User: My target is methionyl-tRNA formyltransferase from Enterobacterales, possibly just one domain of it. What is the site like for this 83-residue minibinder?

Target: MPSTDWYFRHDNVEGCSTKSTVYQLAAWALTHDGEIVGLVTVRDVETGRPKLVTPPPIAGDYLHREQLEADEVSASKRR

Starting binder: QNLIIGGAKILGIKFNKKKKLYVVFAKFKKKELKKKYLKKIRKANKKIVKLIEKITGKPLSKETNLYIQDEDEDVNVIFVIKA

This is the structural model for those sequences.
Amino acid sequence: MPSTDWYFRHDNVEGCSTKSTVYQLAAWALTHDGEIVGLVTVRDVETGRPKLVTPPPIAGDYLHREQLEADEVSASKRR
Amino acid sequence: QNLIIGGAKILGIKFNKKKKLYVVFAKFKKKELKKKYLKKIRKANKKIVKLIEKITGKPLSKETNLYIQDEDEDVNVIFVIKA
């Protein structure tokens, strides 16, 4: 799968096992509206195959790998 | 106290009005999912959709994105469901 040195991080709600979630970006995309957004790889709920989608529509930050702790990078590799 | 749907503990449901998306934060116990966890998560997704349709009185799209974070004891899942 393609990957970049960029990530998206958002905070989780209370009760989650972790305080935040980090996703590695597979690519950047230019939307129809002219915005630049990240694309992450997820599982298609119906087929189970990988697909590229924007990150969850939750307030968060795009971060370079150098802005993350090693455990955050490792966490992004967990499915 | 949290609602349990299809084996998922529902931690919160938010509606993004601008994008018309429901964002459902959920958590599964990893031991309950085992080797067929995508199938079980998909089943929970269907039940979550049905619940929201019942509460709102409106049908939802079948379009759902799953954002899965596999942790040591839990699997955190965010269901993003198009209204």
């Amino acid at each position: 799968m393609p990957s970049t040195d960029w990530y998206f991080r958002h905070d989780n709600v209370e009760g989650c096992s972790t305080k935040s979630t980090v996703y590695q970006l597979a690519a950047w995309a230019l939307t129809h509206d002219g915005e630049i957004v990240g694309l992450v790889t997820v599982r298609d709920v119906e087929t189970g195959r990988p697909k590229l989608v924007t990150p969850p529509p939750i307030a968060g930050d795009y971060l370079h790998r150098e802005q993350l702790e090693a455990d955050e990078v490792s966490a992004s590799k967990r499915r | 106290q949290n609602l349990i749907i299809g084996g998922a503990k529902i931690l919160g449901i938010k509606f993004n009005k601008k994008k018309k998306l429901y964002v459902v934060f959920a958590k599964f116990k990893k031991k309950e999912l085992k080797k067929k966890y995508l199938k079980k998560i998909r089943k929970a997704n269907k039940k979550i959709v049905k619940l929201i349709e019942k509460i709102t009185g409106k049908p939802l799209s079948k379009e759902t994105n799953l954002y899965i974070q596999d942790e040591d004891e839990d699997v955190n899942v965010i269901f993003v469901i198009k209204a």

Advisor: The site spans strands, loops and a little helix, mixing nonpolar patches with polar and charged groups. All structures and outcomes here are model predictions, not measurements. Each binder mutant is compared with its parent, the best design so far.

User: What happens with tyrosine in place of Leu38 and lysine in place of Asn65?

Advisor: The mutant ranks lower. Tyr38 keeps the contact with target Arg43 and adds target Val45, but Lys65 loses asparagine's hydrogen bond to target Lys51. Replacing that partner with a like charge may outweigh the added packing.

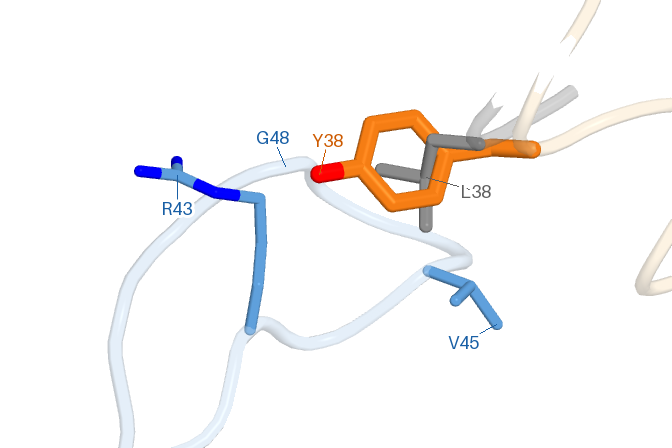
Tyrosine (orange) in place of Leu38 (gray), beside target Arg43, Val45 and Gly48 (blue). Here and below, any dashes link polar atoms that lie close in one sampled model; the text follows the consensus of the predictions, so the two can differ.

User: And isoleucine in place of Lys27, with alanine in place of Tyr67?

Advisor: The modelled interaction gets much weaker, with no reliable placement. In the parent, Lys27 hydrogen-bonds to the target's Gly15 backbone. Tyr67 nestles among target Tyr23, Val42, Val53, Pro55 and Pro56 and hydrogen-bonds to the target's Thr54 backbone. Neither new side chain can make such bonds.

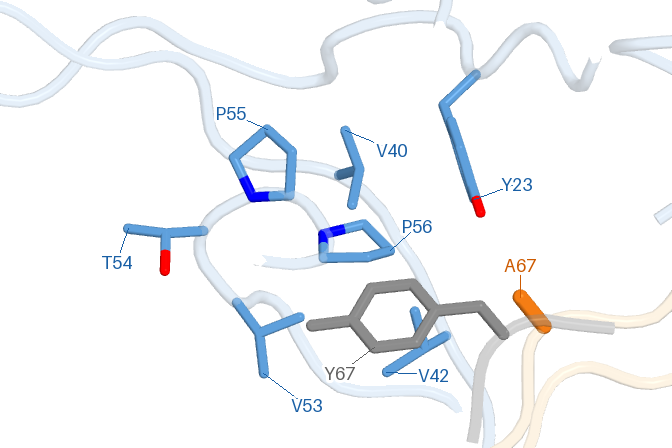
Alanine in place of Tyr67, with target Tyr23, Val42 and Thr54.

User: What about arginine in place of Lys19 and lysine in place of Ile55?

Advisor: This pair is computed to be favorable and becomes the parent. Lys19 only grazes target Pro57, and neither new residue touches the target consistently, so contacts don't explain the gain.

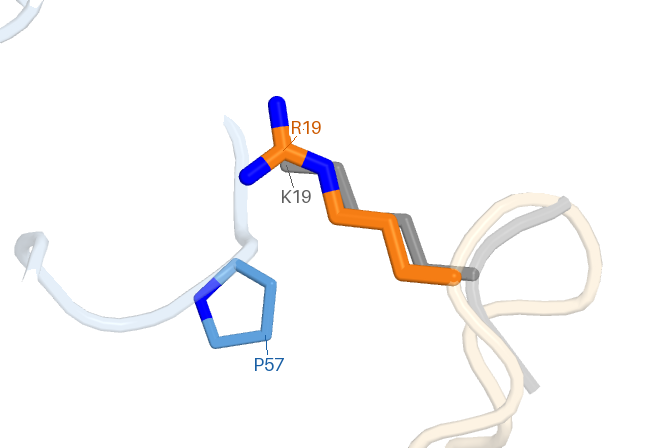
Arginine in place of Lys19, with target Pro57.

User: Lysine in place of Arg42, and leucine in place of Tyr67?

Advisor: That ranks far lower, and its pose is uncertain. The parent's Arg42 lies against target Val45 and Glu46, hydrogen-bonding to the former's backbone. Lysine may not reproduce this, and leucine lacks tyrosine's ring and hydroxyl.

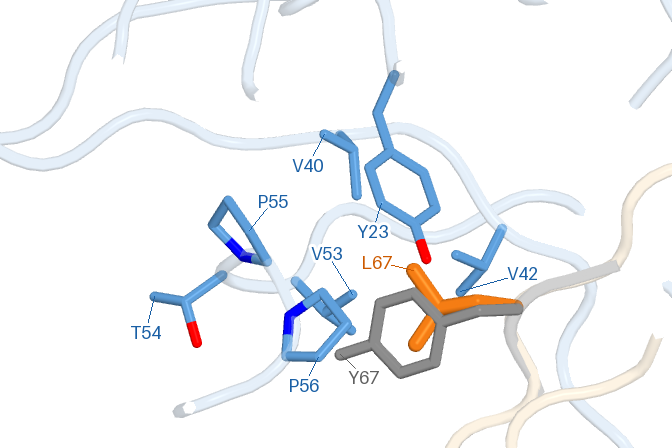
Leucine in place of Tyr67, with target Tyr23, Val53 and Pro56.

User: How about valine in place of Lys14 and glutamine in place of Phe25?

Advisor: The ranking is essentially unchanged, so the parent stays. Position 14 gives up a marginal contact. Gln25 still meets target Val13 but loses target Ile58, suggesting the ring is dispensable here.

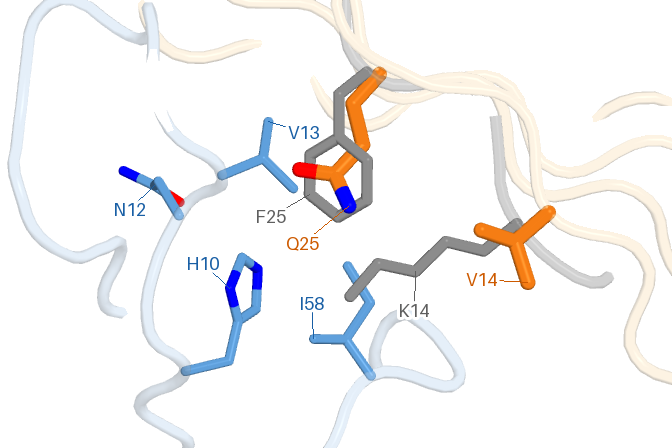
Glutamine in place of Phe25 and valine in place of Lys14, with target Val13 and Ile58.

User: Tyrosine in place of Leu11, with isoleucine in place of Phe25?

Advisor: Together they are computed to be strongly unfavorable. Both still touch target Val13, but position 11 loses target Gly15 and Cys16, and position 25 loses target Ile58. Binder Glu71 also trades its salt bridge to target Arg78 for hydrogen bonds. Since position 25 tolerates glutamine, tyrosine's bulk may be the larger problem.

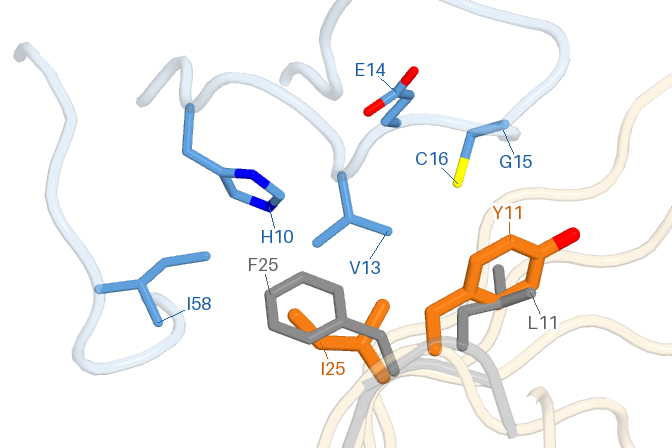
Tyrosine in place of Leu11 and isoleucine in place of Phe25, with target Val13, Cys16 and Ile58.

User: Serine in place of Phe25 and tryptophan in place of Tyr67?

Advisor: The modelled interaction gets far weaker. Tryptophan touches the same five target residues as tyrosine but loses the bond to target Thr54, while Ser25 loses target Ile58. Aromatic packing alone may be insufficient at position 67.

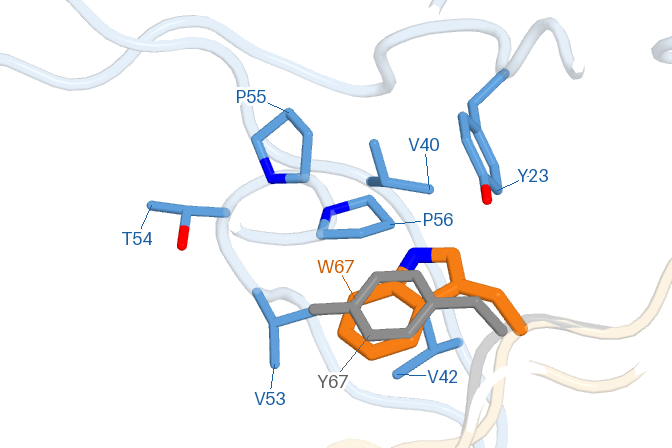
Tryptophan in place of Tyr67, with target Tyr23, Thr54 and Pro55.

User: What of phenylalanine in place of Leu38 and glutamate in place of Ile68?

Advisor: This mutant ranks far higher and is the new parent. Where Leu38 only skims the surface, Phe38 rests against target Arg43, Val45 and Gly48. Position 68 exchanges packing against target Arg79 for a hydrogen bond to it through the binder backbone, and gains a salt bridge with target Arg43. Both fuller packing and charge pairing could contribute.

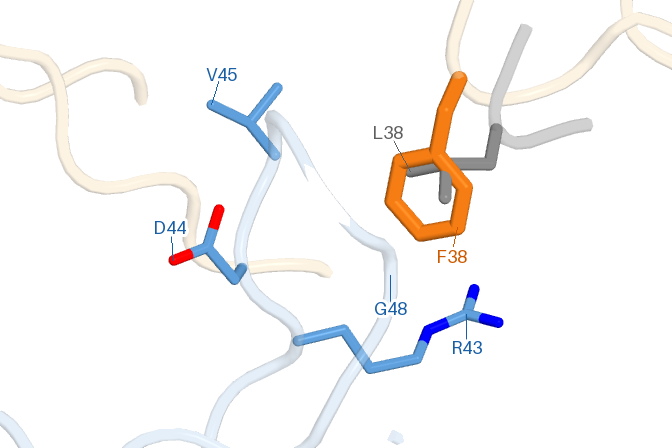
Phenylalanine in place of Leu38, with target Arg43, Val45 and Gly48.

User: Serine in place of Leu11, plus leucine in place of Ile78?

Advisor: The pair is computed to be unfavorable. Leu78 settles against target Pro56, but the small Ser11 only brushes target Gly15 and Cys16, which leucine covers. Binder Lys27, Gln69 and Asn76 each lose a hydrogen bond, suggesting a looser fit.

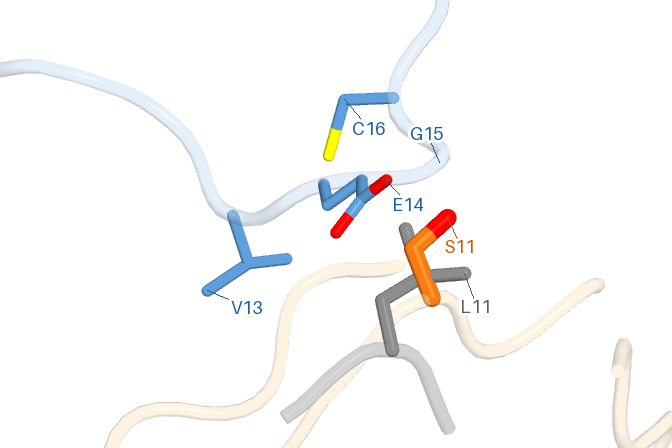
Serine in place of Leu11, with target Val13 through Cys16.

User: Aspartate in place of Leu11 and glutamine in place of Tyr37?

Advisor: It ranks about level, and neither substitution is kept. Position 11 shifts from target Gly15 and Cys16 to target Val13, and position 37 loses its hydrogen bond to target Arg43. New contacts elsewhere may compensate.

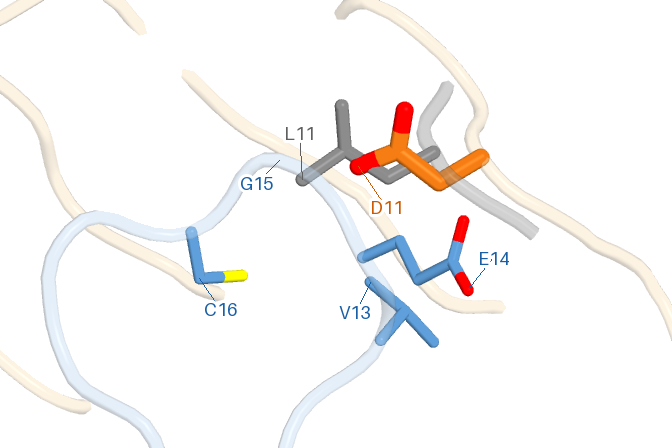
Aspartate in place of Leu11, with target Val13 through Cys16.

User: And isoleucine in place of Val23, with tryptophan in place of Phe38?

Advisor: The modelled interaction gets weaker. Both larger side chains keep the same partners, but binder Glu68 loses its backbone hydrogen bond to target Arg79. The extra bulk may nudge the binder out of position.

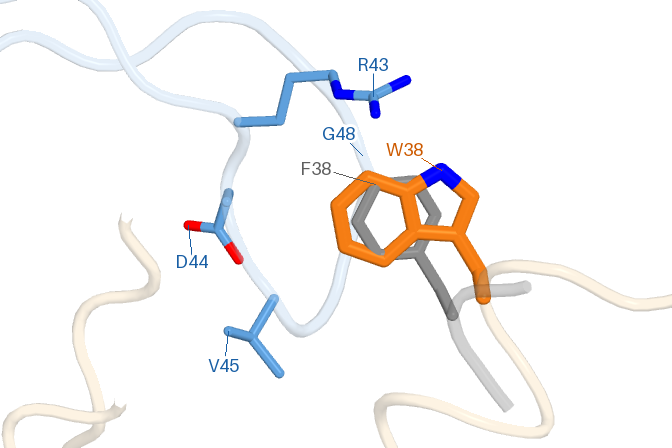
Tryptophan in place of Phe38, with target Arg43, Val45 and Gly48.

User: Leucine in place of Asn16 and alanine in place of Phe38?

Advisor: The ranking hardly moves, and the parent stays. Leu16 replaces a hydrogen bond to the target's Pro57 backbone with nonpolar contact, while Ala38 loses all the ring's packing. Either other contacts compensate, or Glu68 supplies much of the earlier gain.

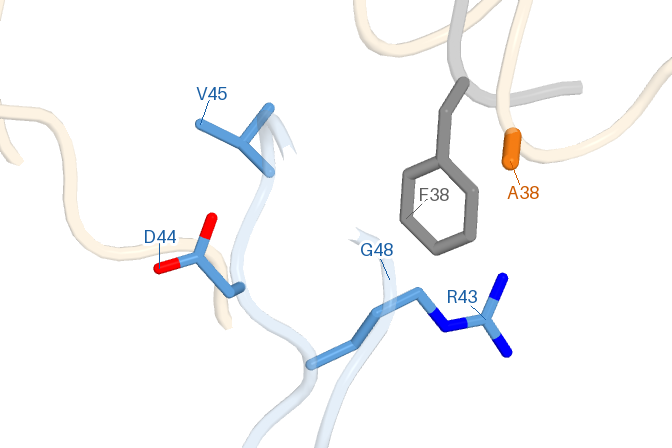
Alanine in place of Phe38, with target Arg43, Val45 and Gly48.

User: What about tyrosine in place of Val23 and proline in place of Asp74?

Advisor: This is computed to be highly unfavorable, with no dependable pose. The parent's Val23 fits against target Pro57 and Ile58, and Asp74 lightly touches target Ser17. Tyrosine may crowd that patch, or proline, lacking a backbone amide hydrogen, may disrupt its strand.

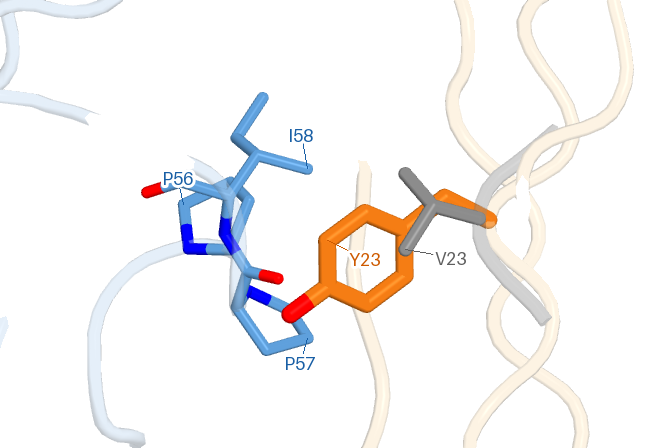
Tyrosine in place of Val23, overlaid on the parent's pose, with target Pro56, Pro57 and Ile58.

User: Glutamine in place of Leu66, with phenylalanine in place of Tyr67?

Advisor: The mutant ranks far lower. Gln66 still meets target Val45, though binder Phe38 no longer does. Phe67 keeps the ring contacts but has no hydroxyl for target Thr54. As with tryptophan, that missing bond is a likely cause, although neither substitution is tested alone.

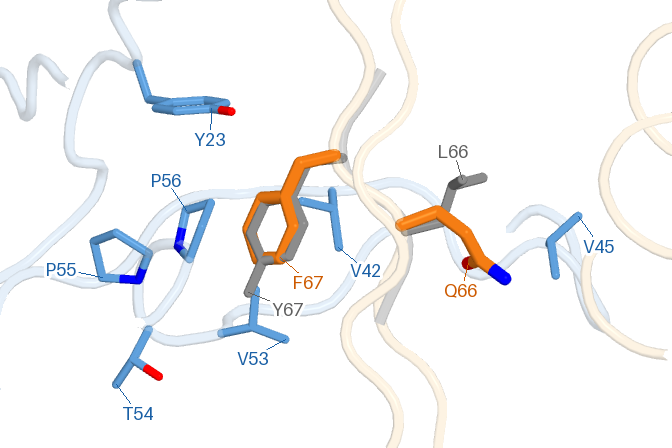
Phenylalanine in place of Tyr67 and glutamine in place of Leu66, with target Tyr23, Val45 and Thr54.

User: Valine in place of Leu66 and aspartate in place of Glu71?

Advisor: The modelled interaction gets stronger, and both carry forward. Val66 preserves the contact with target Val45. Asp71 gives up the salt bridge to target Arg78, sitting against target Ser17 and Thr18 and hydrogen-bonding to the serine. The shorter acid may suit this polar loop.

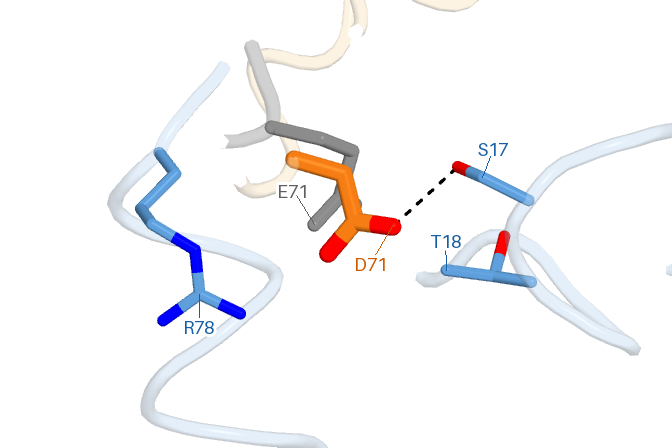
Aspartate in place of Glu71, with target Ser17, Thr18 and Arg78.

User: Leucine in place of Lys58, and glutamate in place of Asp71?

Advisor: That ranks lower. Glu71 regains the bridge to target Arg78 but leaves target Ser17 and Thr18, and other binder contacts with that loop disappear too. Position 58 has no lasting target contact either way, which supports a preference for aspartate at 71.

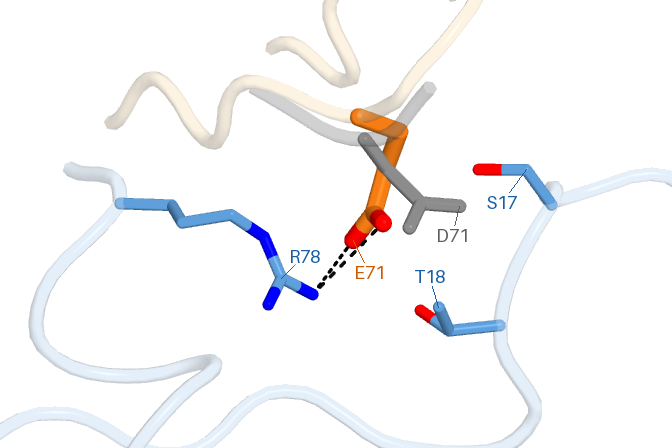
Glutamate in place of Asp71, with target Ser17, Thr18 and Arg78.

User: How about methionine in place of Asp70 and leucine in place of Asp74?

Advisor: They are computed to be unfavorable together. Met70 keeps a backbone hydrogen bond to target Arg78 and adds packing, but Leu74 has less contact with target Ser17 than aspartate does. Binder Gln69 and Asn76 also lose hydrogen bonds to that loop, which may explain the drop.

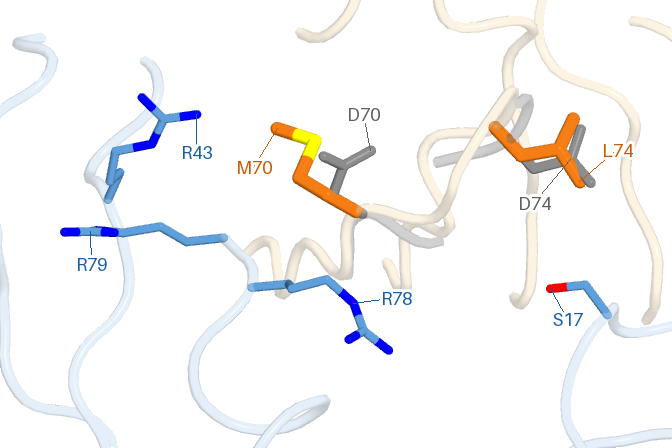
Methionine in place of Asp70 and leucine in place of Asp74, with target Ser17 and Arg78.

User: Which design comes out best?

Advisor: The one carrying Arg19, Phe38, Lys55, Val66, Glu68 and Asp71. It ranks far higher than the start, with a confidently predicted interface.

Final binder: QNLIIGGAKILGIKFNKKRKLYVVFAKFKKKELKKKYFKKIRKANKKIVKLIEKKTGKPLSKETNVYEQDDDEDVNVIFVIKA

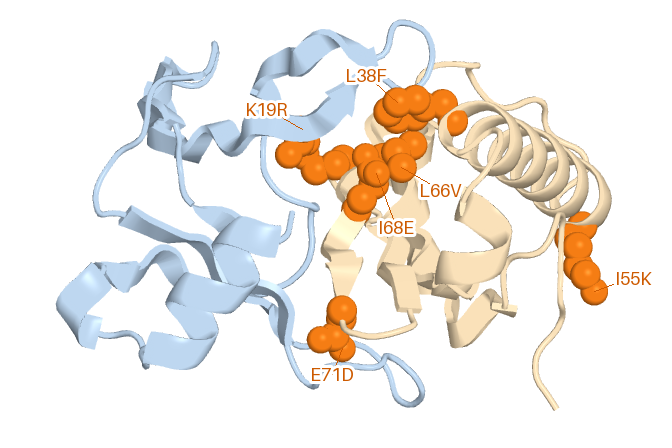
The final complex, with the target pale blue, the binder pale orange and the substituted side chains as orange spheres.

User: What does this target want from a binder?

Advisor: The predictions favor tyrosine at binder position 67, with its ring in the nonpolar patch and a hydrogen bond to the target's Thr54 backbone. Every mutant replacing it ranks far lower, though each carries a second substitution.

They also favor glutamate at 68 facing target Arg43, aspartate at 71 beside target Ser17 and Thr18, and compact nonpolar side chains at 23 and 66. Phenylalanine suits 38 but appears replaceable, as do Leu11 and Phe25 in some pairings. The cautious course is to keep binder Arg42 and Asn65, and to avoid extra bulk at 11 and 23, tryptophan at 38, and nonpolar replacements for the acids at 70 and 74.